# Designing a minibinder against a plasmid stabilization protein

The target is a plasmid stabilization protein from Coriobacteriales bacteria. The binding site takes in a strand near its N-terminus, the adjoining loops and two helical stretches.

Target sequence: MERHEVVLAPSVIAAMASITSKDDARRVRRRLEALAFAPHMGMVYDPAYDSARPPHEVLVTFAGHFGIYYTFDEEADEVHVEYLEDSRRDPMGKFQR

Starting design, an 86-residue minibinder: LPRRVRRVLAGLTPEQRRRFLAVYLLMREFFGIDDEGDEEEDDEGESIDPAQVIRNAAYMARAPSTPEEDESLRRVLRAMLRRLAQ

Modelled complex:
């Protein structure tokens, strides 16, 4: 068993580069590493309103106040991390990437 | 640069190389992969390994991208190269 490959989207790479707190970066790193072993740890993300809804169903797990939004590609056996968003930000600005 | 990385870069266009390096250097720093020499002193069961970083960077380099994504990755690359120059 069973480290799954974790593939990070360009928006996630950019968001990671923007994290200024070392503690936040560590929390995000640990959660991303945990996803490699437990791709189903997240919950189906159900936004409060349509403008915050991503274009397809995603799972979410949190590293502190950062939401990690991902899918698990069962055919490829890969975790695809699609968004990394600060949960304190305006929901209207999330997922615009 | 590791020989494996140089081999991947040789097969990419200049534009793809920029995307590869942005992703590779950020992931390397973020996941703490930049270690002394080629030694496997760490427990592999817990962290993303160097081969996975290279595969992710190569995937992103070859995938279709928007101008906005490309600009974001250029900013990331510039920031990473500035750190290496210091």
């Amino acid at each position: 068993m069973e480290r799954h490959e974790v593939v990070l989207a360009p928006s996630v790479i950019a968001a990671m580069a923007s994290i200024t707190s070392k503690d936040d970066a560590r929390r995000v790193r640990r959660r991303l590493e945990a996803l490699a072993f437990a791709p189903h740890m997240g919950m189906v993300y159900d936004p409060a309103y349509d403008s915050a809804r991503p274009p397809h169903e995603v799972l979410v797990t949190f590293a502190g106040h950062f939401g990690i939004y991902y899918t698990f590609d069962e055919e490829a056996d890969e975790v695809h991390v699609e968004y990394l968003e600060d949960s304190r930000r305006d929901p209207m600005g999330k997922f615009q990437r | 640069l590791p020989r494996r990385v140089r081999r991947v870069l040789a097969g990419l266009t200049p534009e793809q190389r920029r995307r590869f390096l942005a992703v590779y250097l950020l992931m390397r720093e973020f996941f703490g992969i930049d270690d002394e020499g080629d030694e496997e002193e760490d427990d592999e069961g817990e962290s993303i390994d160097p081969a996975q970083v290279i595969r992710n960077a190569a995937y992103m380099a070859r995938a279709p991208s928007t101008p906005e994504e490309d600009e974001s990755l250029r900013r990331v690359l510039r920031a990473m190269l500035r750190r290496l120059a210091q």

In the starting model, binder helix 2 lies against the target's helices, helix 3 runs along its strand, and helix 4 meets target P10 and I13. A binder loop reaches target R3 and E33.

All structures and binding effects here are computed and would need experiments to confirm them. Each mutant makes one substitution in the running best, the top-ranked binder so far.

## Q52K

The predicted affinity with Q52K trails that of the starting design. Binder Q52, in helix 3, rests against target E5. Lysine might seem a natural partner for that glutamate, but the mutant has no reliable bound model, so there is no evidence that a salt bridge forms.

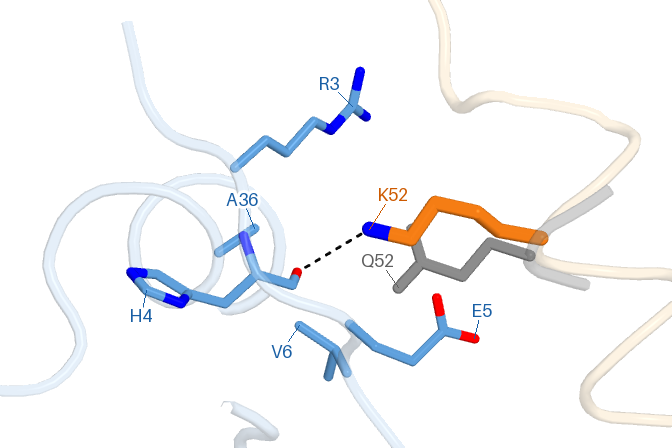
Q52K, with the old side chain in gray, the new one in orange, and target R3, H4, E5, V6 and A36 in blue. Each close-up shows one of several predicted models, with close polar atoms joined by dashes; some don't hold up in repeat predictions, and the text doesn't count them.

## M27A

Computed against the running best, M27A is negative for binding. Binder M27 reaches from helix 2 to target L8, while the alanine mutant cannot be placed with confidence. A methyl group is probably too short to keep that hydrophobic contact.

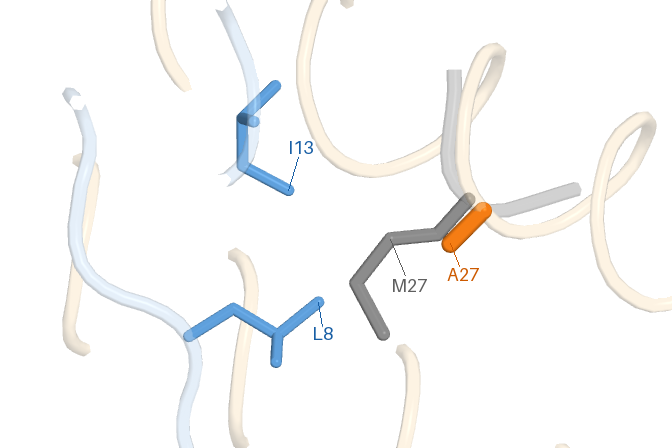
M27A beside target L8 and I13.

## S47A

S47A comes in as a large predicted improvement and becomes the running best. Binder S47, in the loop, makes a backbone hydrogen bond to target R3. Alanine keeps it and also nestles against target E33 and F37, suggesting that this spot suits a small nonpolar group.

Elsewhere, binder F31 gains contact with target L8 and M16 and a backbone hydrogen bond to target R29. Binder R55 and Y59 lose their packing against target E5 and V7, respectively.

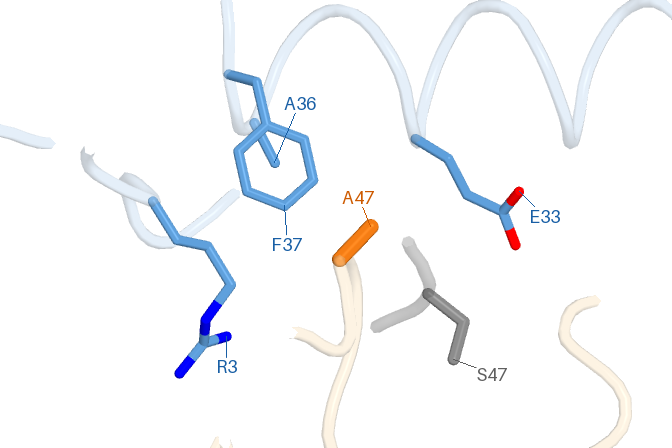
S47A with target R3, E33, A36 and F37.

## A47N

Scoring A47N suggests far poorer binding. Binder A47 fits against target E33 and F37, but with asparagine no convincing complex emerges. Alanine outranks both serine and asparagine, so added polarity or bulk appears unwelcome here.

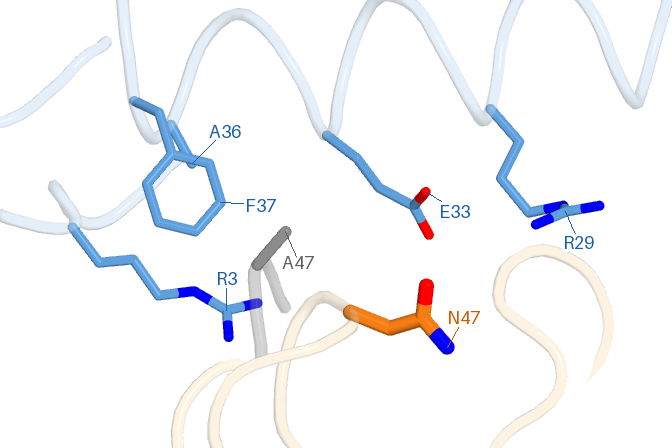
A47N with target R3, R29, E33, A36 and F37.

## D49T

The predicted affinity with D49T exceeds that of the running best, and the substitution is kept. Binder D49, in the loop, forms a salt bridge with target R3, which threonine only grazes. Meanwhile, binder L73 gains contact with target P10. The contacts do not clearly explain the gain, but this salt bridge seems dispensable.

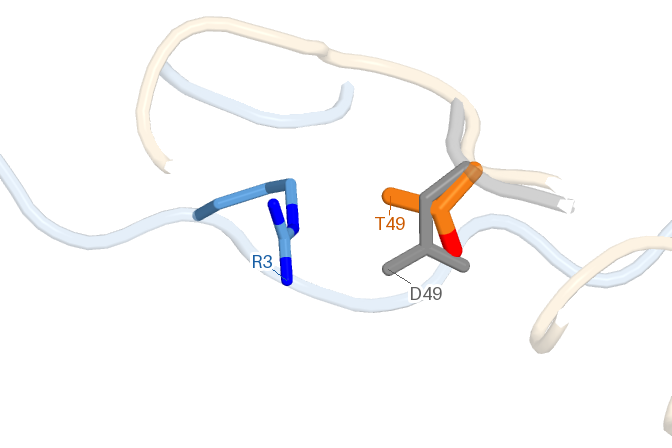
D49T beside target R3.

## F30P

For F30P, the computed effect on binding is strongly negative. Binder F30, in helix 2, sits among target M16, I19, A25, V28 and R29, a largely hydrophobic patch. The mutant has no dependable placement. Proline removes the aromatic ring and tends to disrupt helices, and either effect could be responsible.

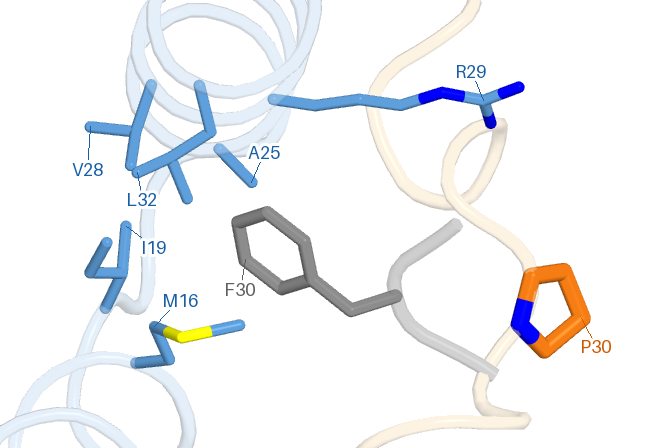
F30P laid onto the earlier design's pose, with target M16, I19, A25, V28, R29 and L32.

## A22I

A22I registers as a predicted regression from the running best. Binder A22, in helix 2, just brushes target I13, and isoleucine finds no consistent target contact. Binder M60 gains target I13, but binder L26 loses target M16 and binder L73 loses target P10. The extra bulk may shift the neighboring packing.

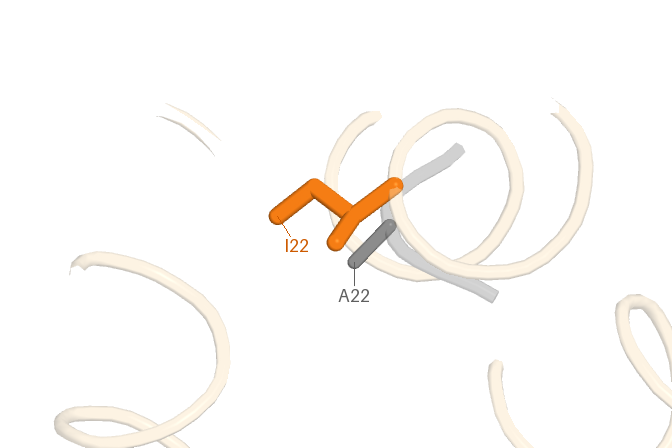
A22I in close-up, with no target residue near enough to draw.

## F31V

Scoring F31V points to much weaker binding. Binder F31, in helix 2, lies against target L8, M16, R29, L32 and E33 and makes a backbone hydrogen bond to that arginine. With valine, the binding arrangement is uncertain. Its short, branched side chain probably cannot span the target's strand and helices as the ring does.

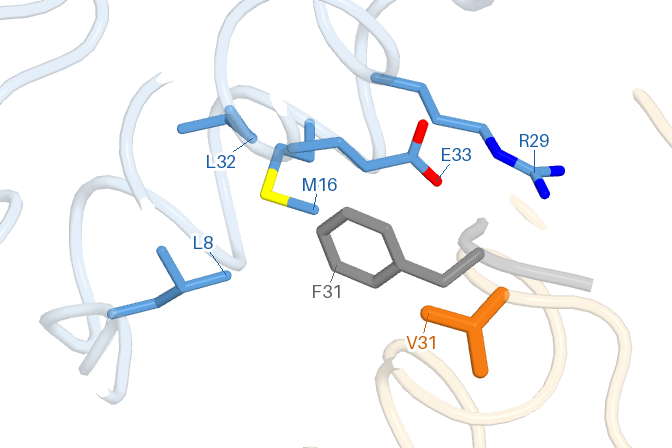
F31V laid onto the earlier design's pose, with target L8, M16, R29, L32 and E33.

## E44D

The predicted affinity with E44D about equals that of the running best, so the substitution is not kept. Binder E44, in the loop, only skims target R3, and aspartate has no lasting target contact. Shortening a peripheral side chain while keeping its charge seems to matter little.

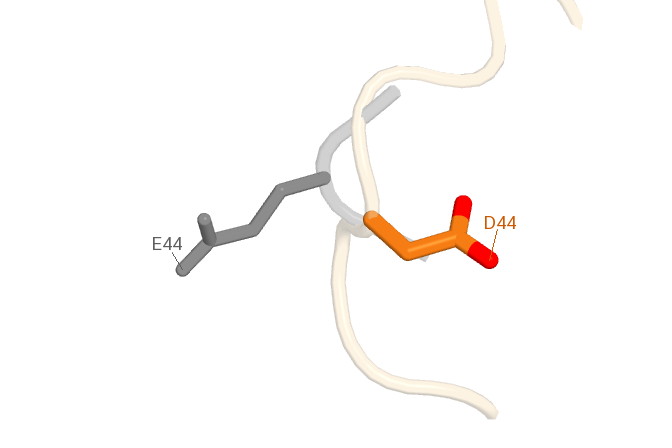
E44D, with no target residue close enough to show.

## L73V

Computed against the running best, L73V is sharply negative for binding. Binder L73 extends from helix 4 to target P10 and I13, and valine holds neither contact. Its shorter reach is the likely cause, although valine's lower preference for helices may contribute.

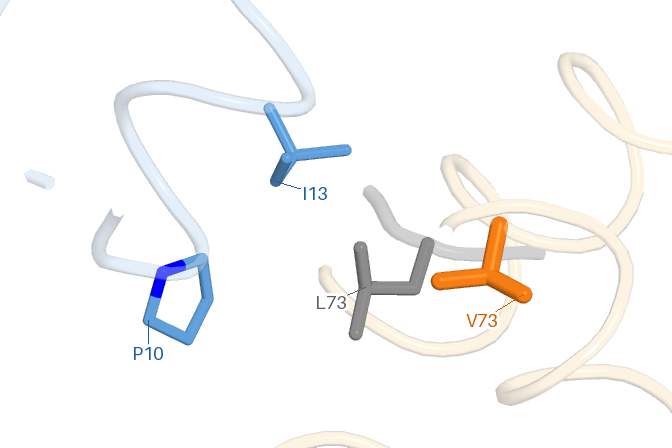
L73V with target P10 and I13.

## I48T

I48T marks a large predicted step back. In the running best, binder I48 leans from the loop onto target V6, whereas the mutant yields no trustworthy bound structure. Smaller and more polar, threonine is probably a poor partner for that valine.

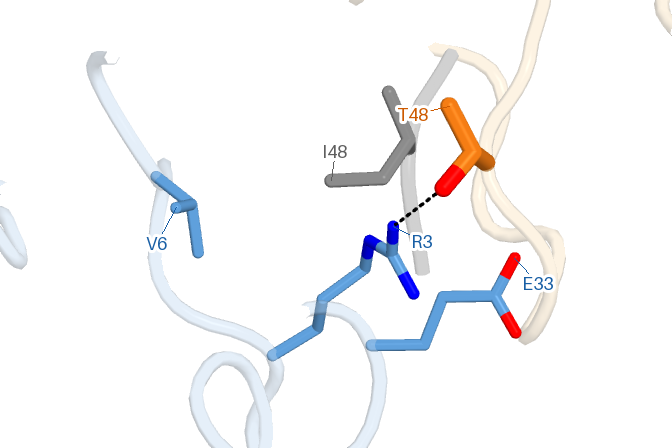
I48T with target R3, V6 and E33.

## A22F

Scoring A22F suggests far poorer binding. Phenylalanine does press against target I13, which alanine hardly reaches, and binder M60 also gains that residue. However, binder L26, M60 and L73 lose target M16, A9 and P10, respectively. As with isoleucine, a larger residue at binder position 22 appears to disturb the wider fit.

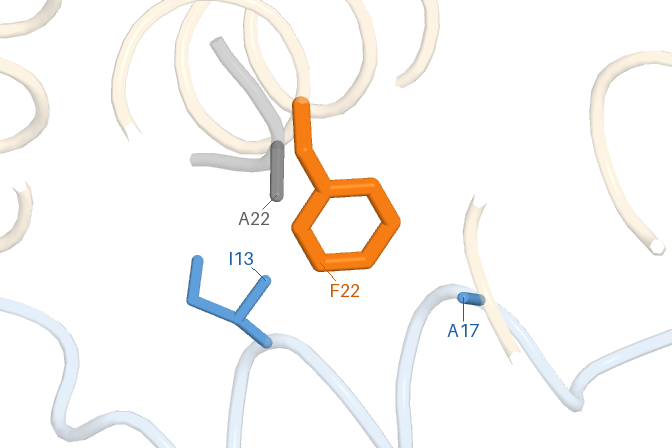
A22F beside target I13 and A17.

## D43E

The expected affinity with D43E roughly matches that of the running best, which stays unchanged. Binder D43, in the loop, makes a backbone hydrogen bond to target R3, while glutamate has no persistent target contact. That bond apparently contributes little.

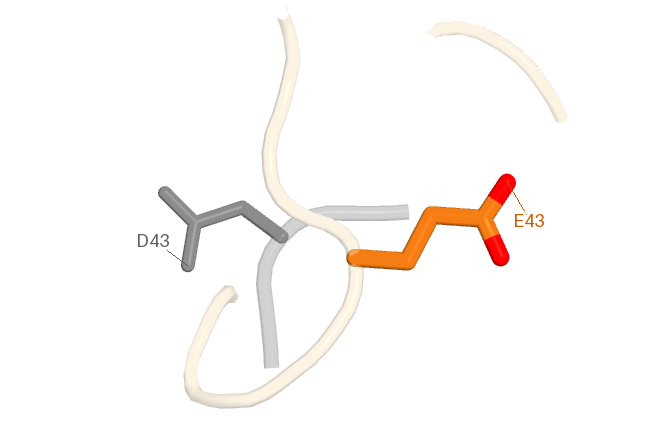
D43E, with no target residue within drawing range.

## E46L

The computed outcome for E46L is essentially flat, and glutamate stays. Binder E46, also in the loop, has a backbone hydrogen bond to target R3. Leucine makes only glancing contact with target R3 and F37, perhaps too little for its hydrophobic surface to pay off.

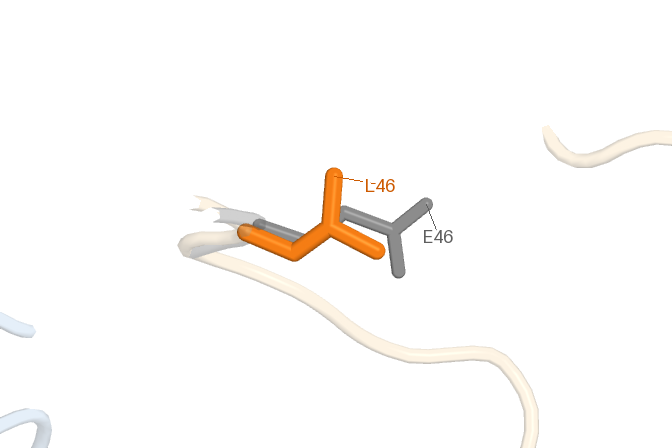
E46L in close-up, with no target residue near enough to include.

## N56I

N56I comes in as a major predicted regression. Binder N56, in helix 3, rests on target V7 and hydrogen bonds to the backbone of target L8. The mutant cannot be reliably positioned. Isoleucine's side chain cannot make hydrogen bonds, so it would probably leave that part of the strand without a polar partner.

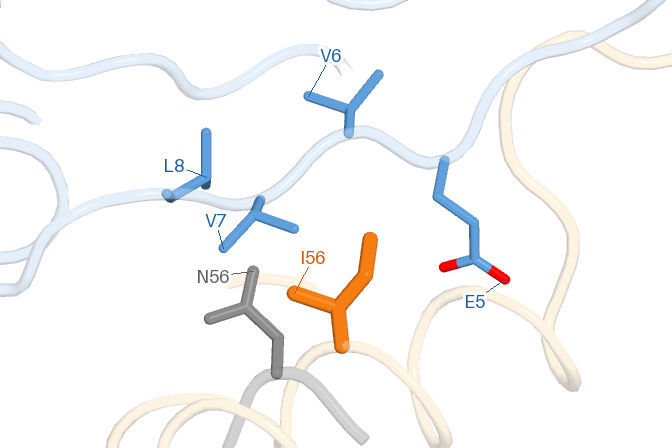
N56I along target E5, V6, V7 and L8.

## R55K

Scoring R55K suggests poorer binding. Binder R55, in helix 3, forms a salt bridge with target E5. Lysine keeps the bridge and adds packing against the same residue, so the contacts do not explain the drop. Arginine's broader charged group may pair better with the carboxylate.

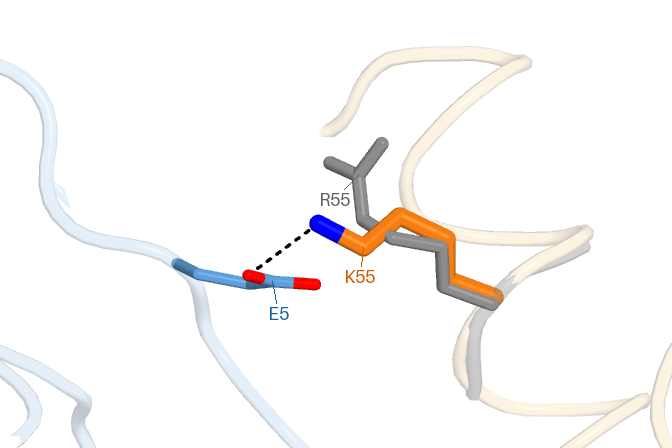
R55K beside target E5.

## E68Q

The modelled affinity with E68Q is about level with the running best, and the substitution is not carried forward. Binder E68, in helix 4, has no regular target partner, and glutamine only brushes target R97. The charge at this outlying position seems unimportant.

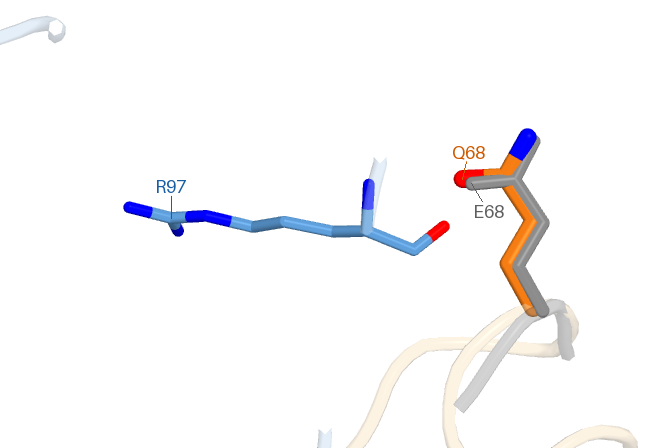
E68Q with target R97.

## F31E

Computed against the running best, F31E is heavily negative for binding. It removes the binder ring that contacts target L8, M16, R29, L32 and E33, and no well-defined complex results. Burying a charge among those leucines and methionine is likely costly, even with an arginine nearby. Since valine also fares badly, the position seems to need size as well as nonpolar character.

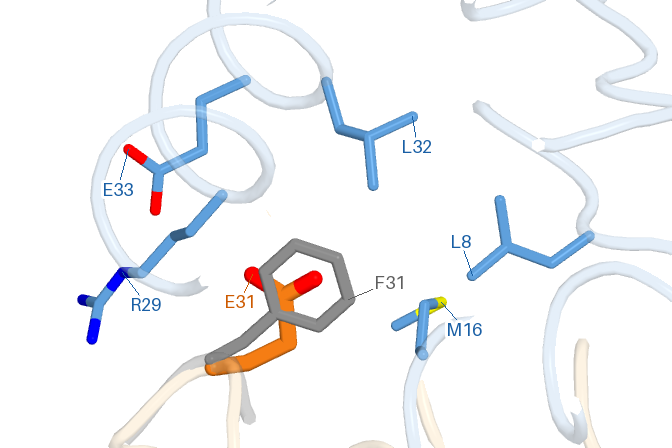
F31E laid onto the earlier design's pose, with target L8, M16, R29, L32 and E33.

## M60I

M60I registers as a predicted improvement and becomes the running best. Binder M60, in helix 3, contacts target A9 and P10, and isoleucine keeps only the proline. Binder N56 gains packing against target L8, while binder L73 loses target P10. The more compact side chain may help helix 3 settle against the strand.

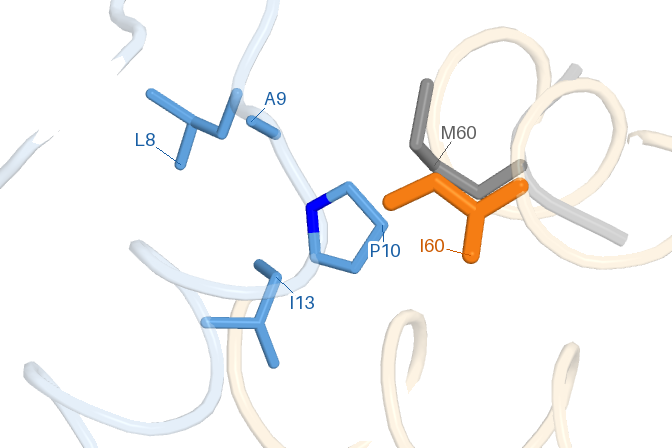
M60I with target L8, A9, P10 and I13.

## The overall best: S47A+D49T+M60I

The best design carries S47A+D49T+M60I. Its predicted binding is far better than that of the start, and its interface is modelled with confidence.

Final sequence: LPRRVRRVLAGLTPEQRRRFLAVYLLMREFFGIDDEGDEEEDDEGEAITPAQVIRNAAYIARAPSTPEEDESLRRVLRAMLRRLAQ

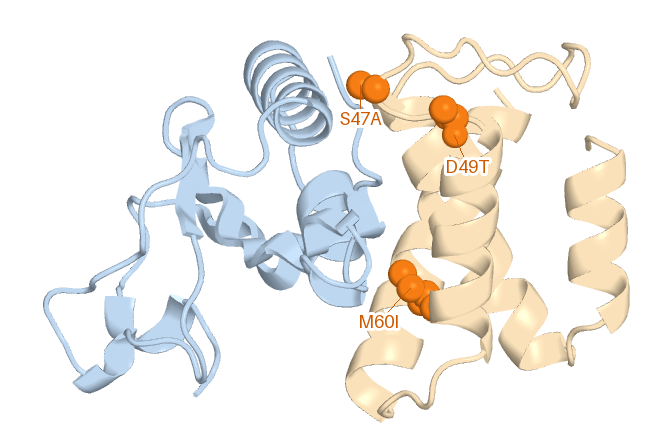
The whole final complex, with the target in pale blue, the binder in pale orange and the side chains changed by S47A+D49T+M60I as orange spheres.

## What this target wants from a binder

The predictions favor a hydrophobic center built on binder helix 2. Binder F30 and F31 supply large aromatic rings to the patch around target M16, V28, R29 and L32, and binder M27 provides a long nonpolar reach to target L8. Around them, the preferred residues are leucine at binder position 73 against target I13 and isoleucine at position 60 against target P10. Binder V23, L26 and V76 also line the interface, but no substitution tests them.

Along the target's strand, the models favor specific polar partners. Binder N56 hydrogen bonds to the backbone of target L8, and binder R55 pairs with target E5. In the final model, binder Q52 hydrogen bonds to target R3 and the backbone of target V6.

In the binder loop, the favored side chains are a small alanine at position 47 against target E33 and F37, a hydrophobic isoleucine at 48 against target V6, and threonine over aspartate at 49. Binder positions 43, 44 and 46, like 68 in helix 4, tolerate the substitutions tried.

The predictions argue against shrinking the binder's hydrophobic anchors at 27, 30, 31, 48 and 73, and against proline at 30 or a negative charge at 31. They also disfavor extra bulk at 22, polar side chains at 47, lysine at 52 or 55, and losing the hydrogen-bonding side chain at 56.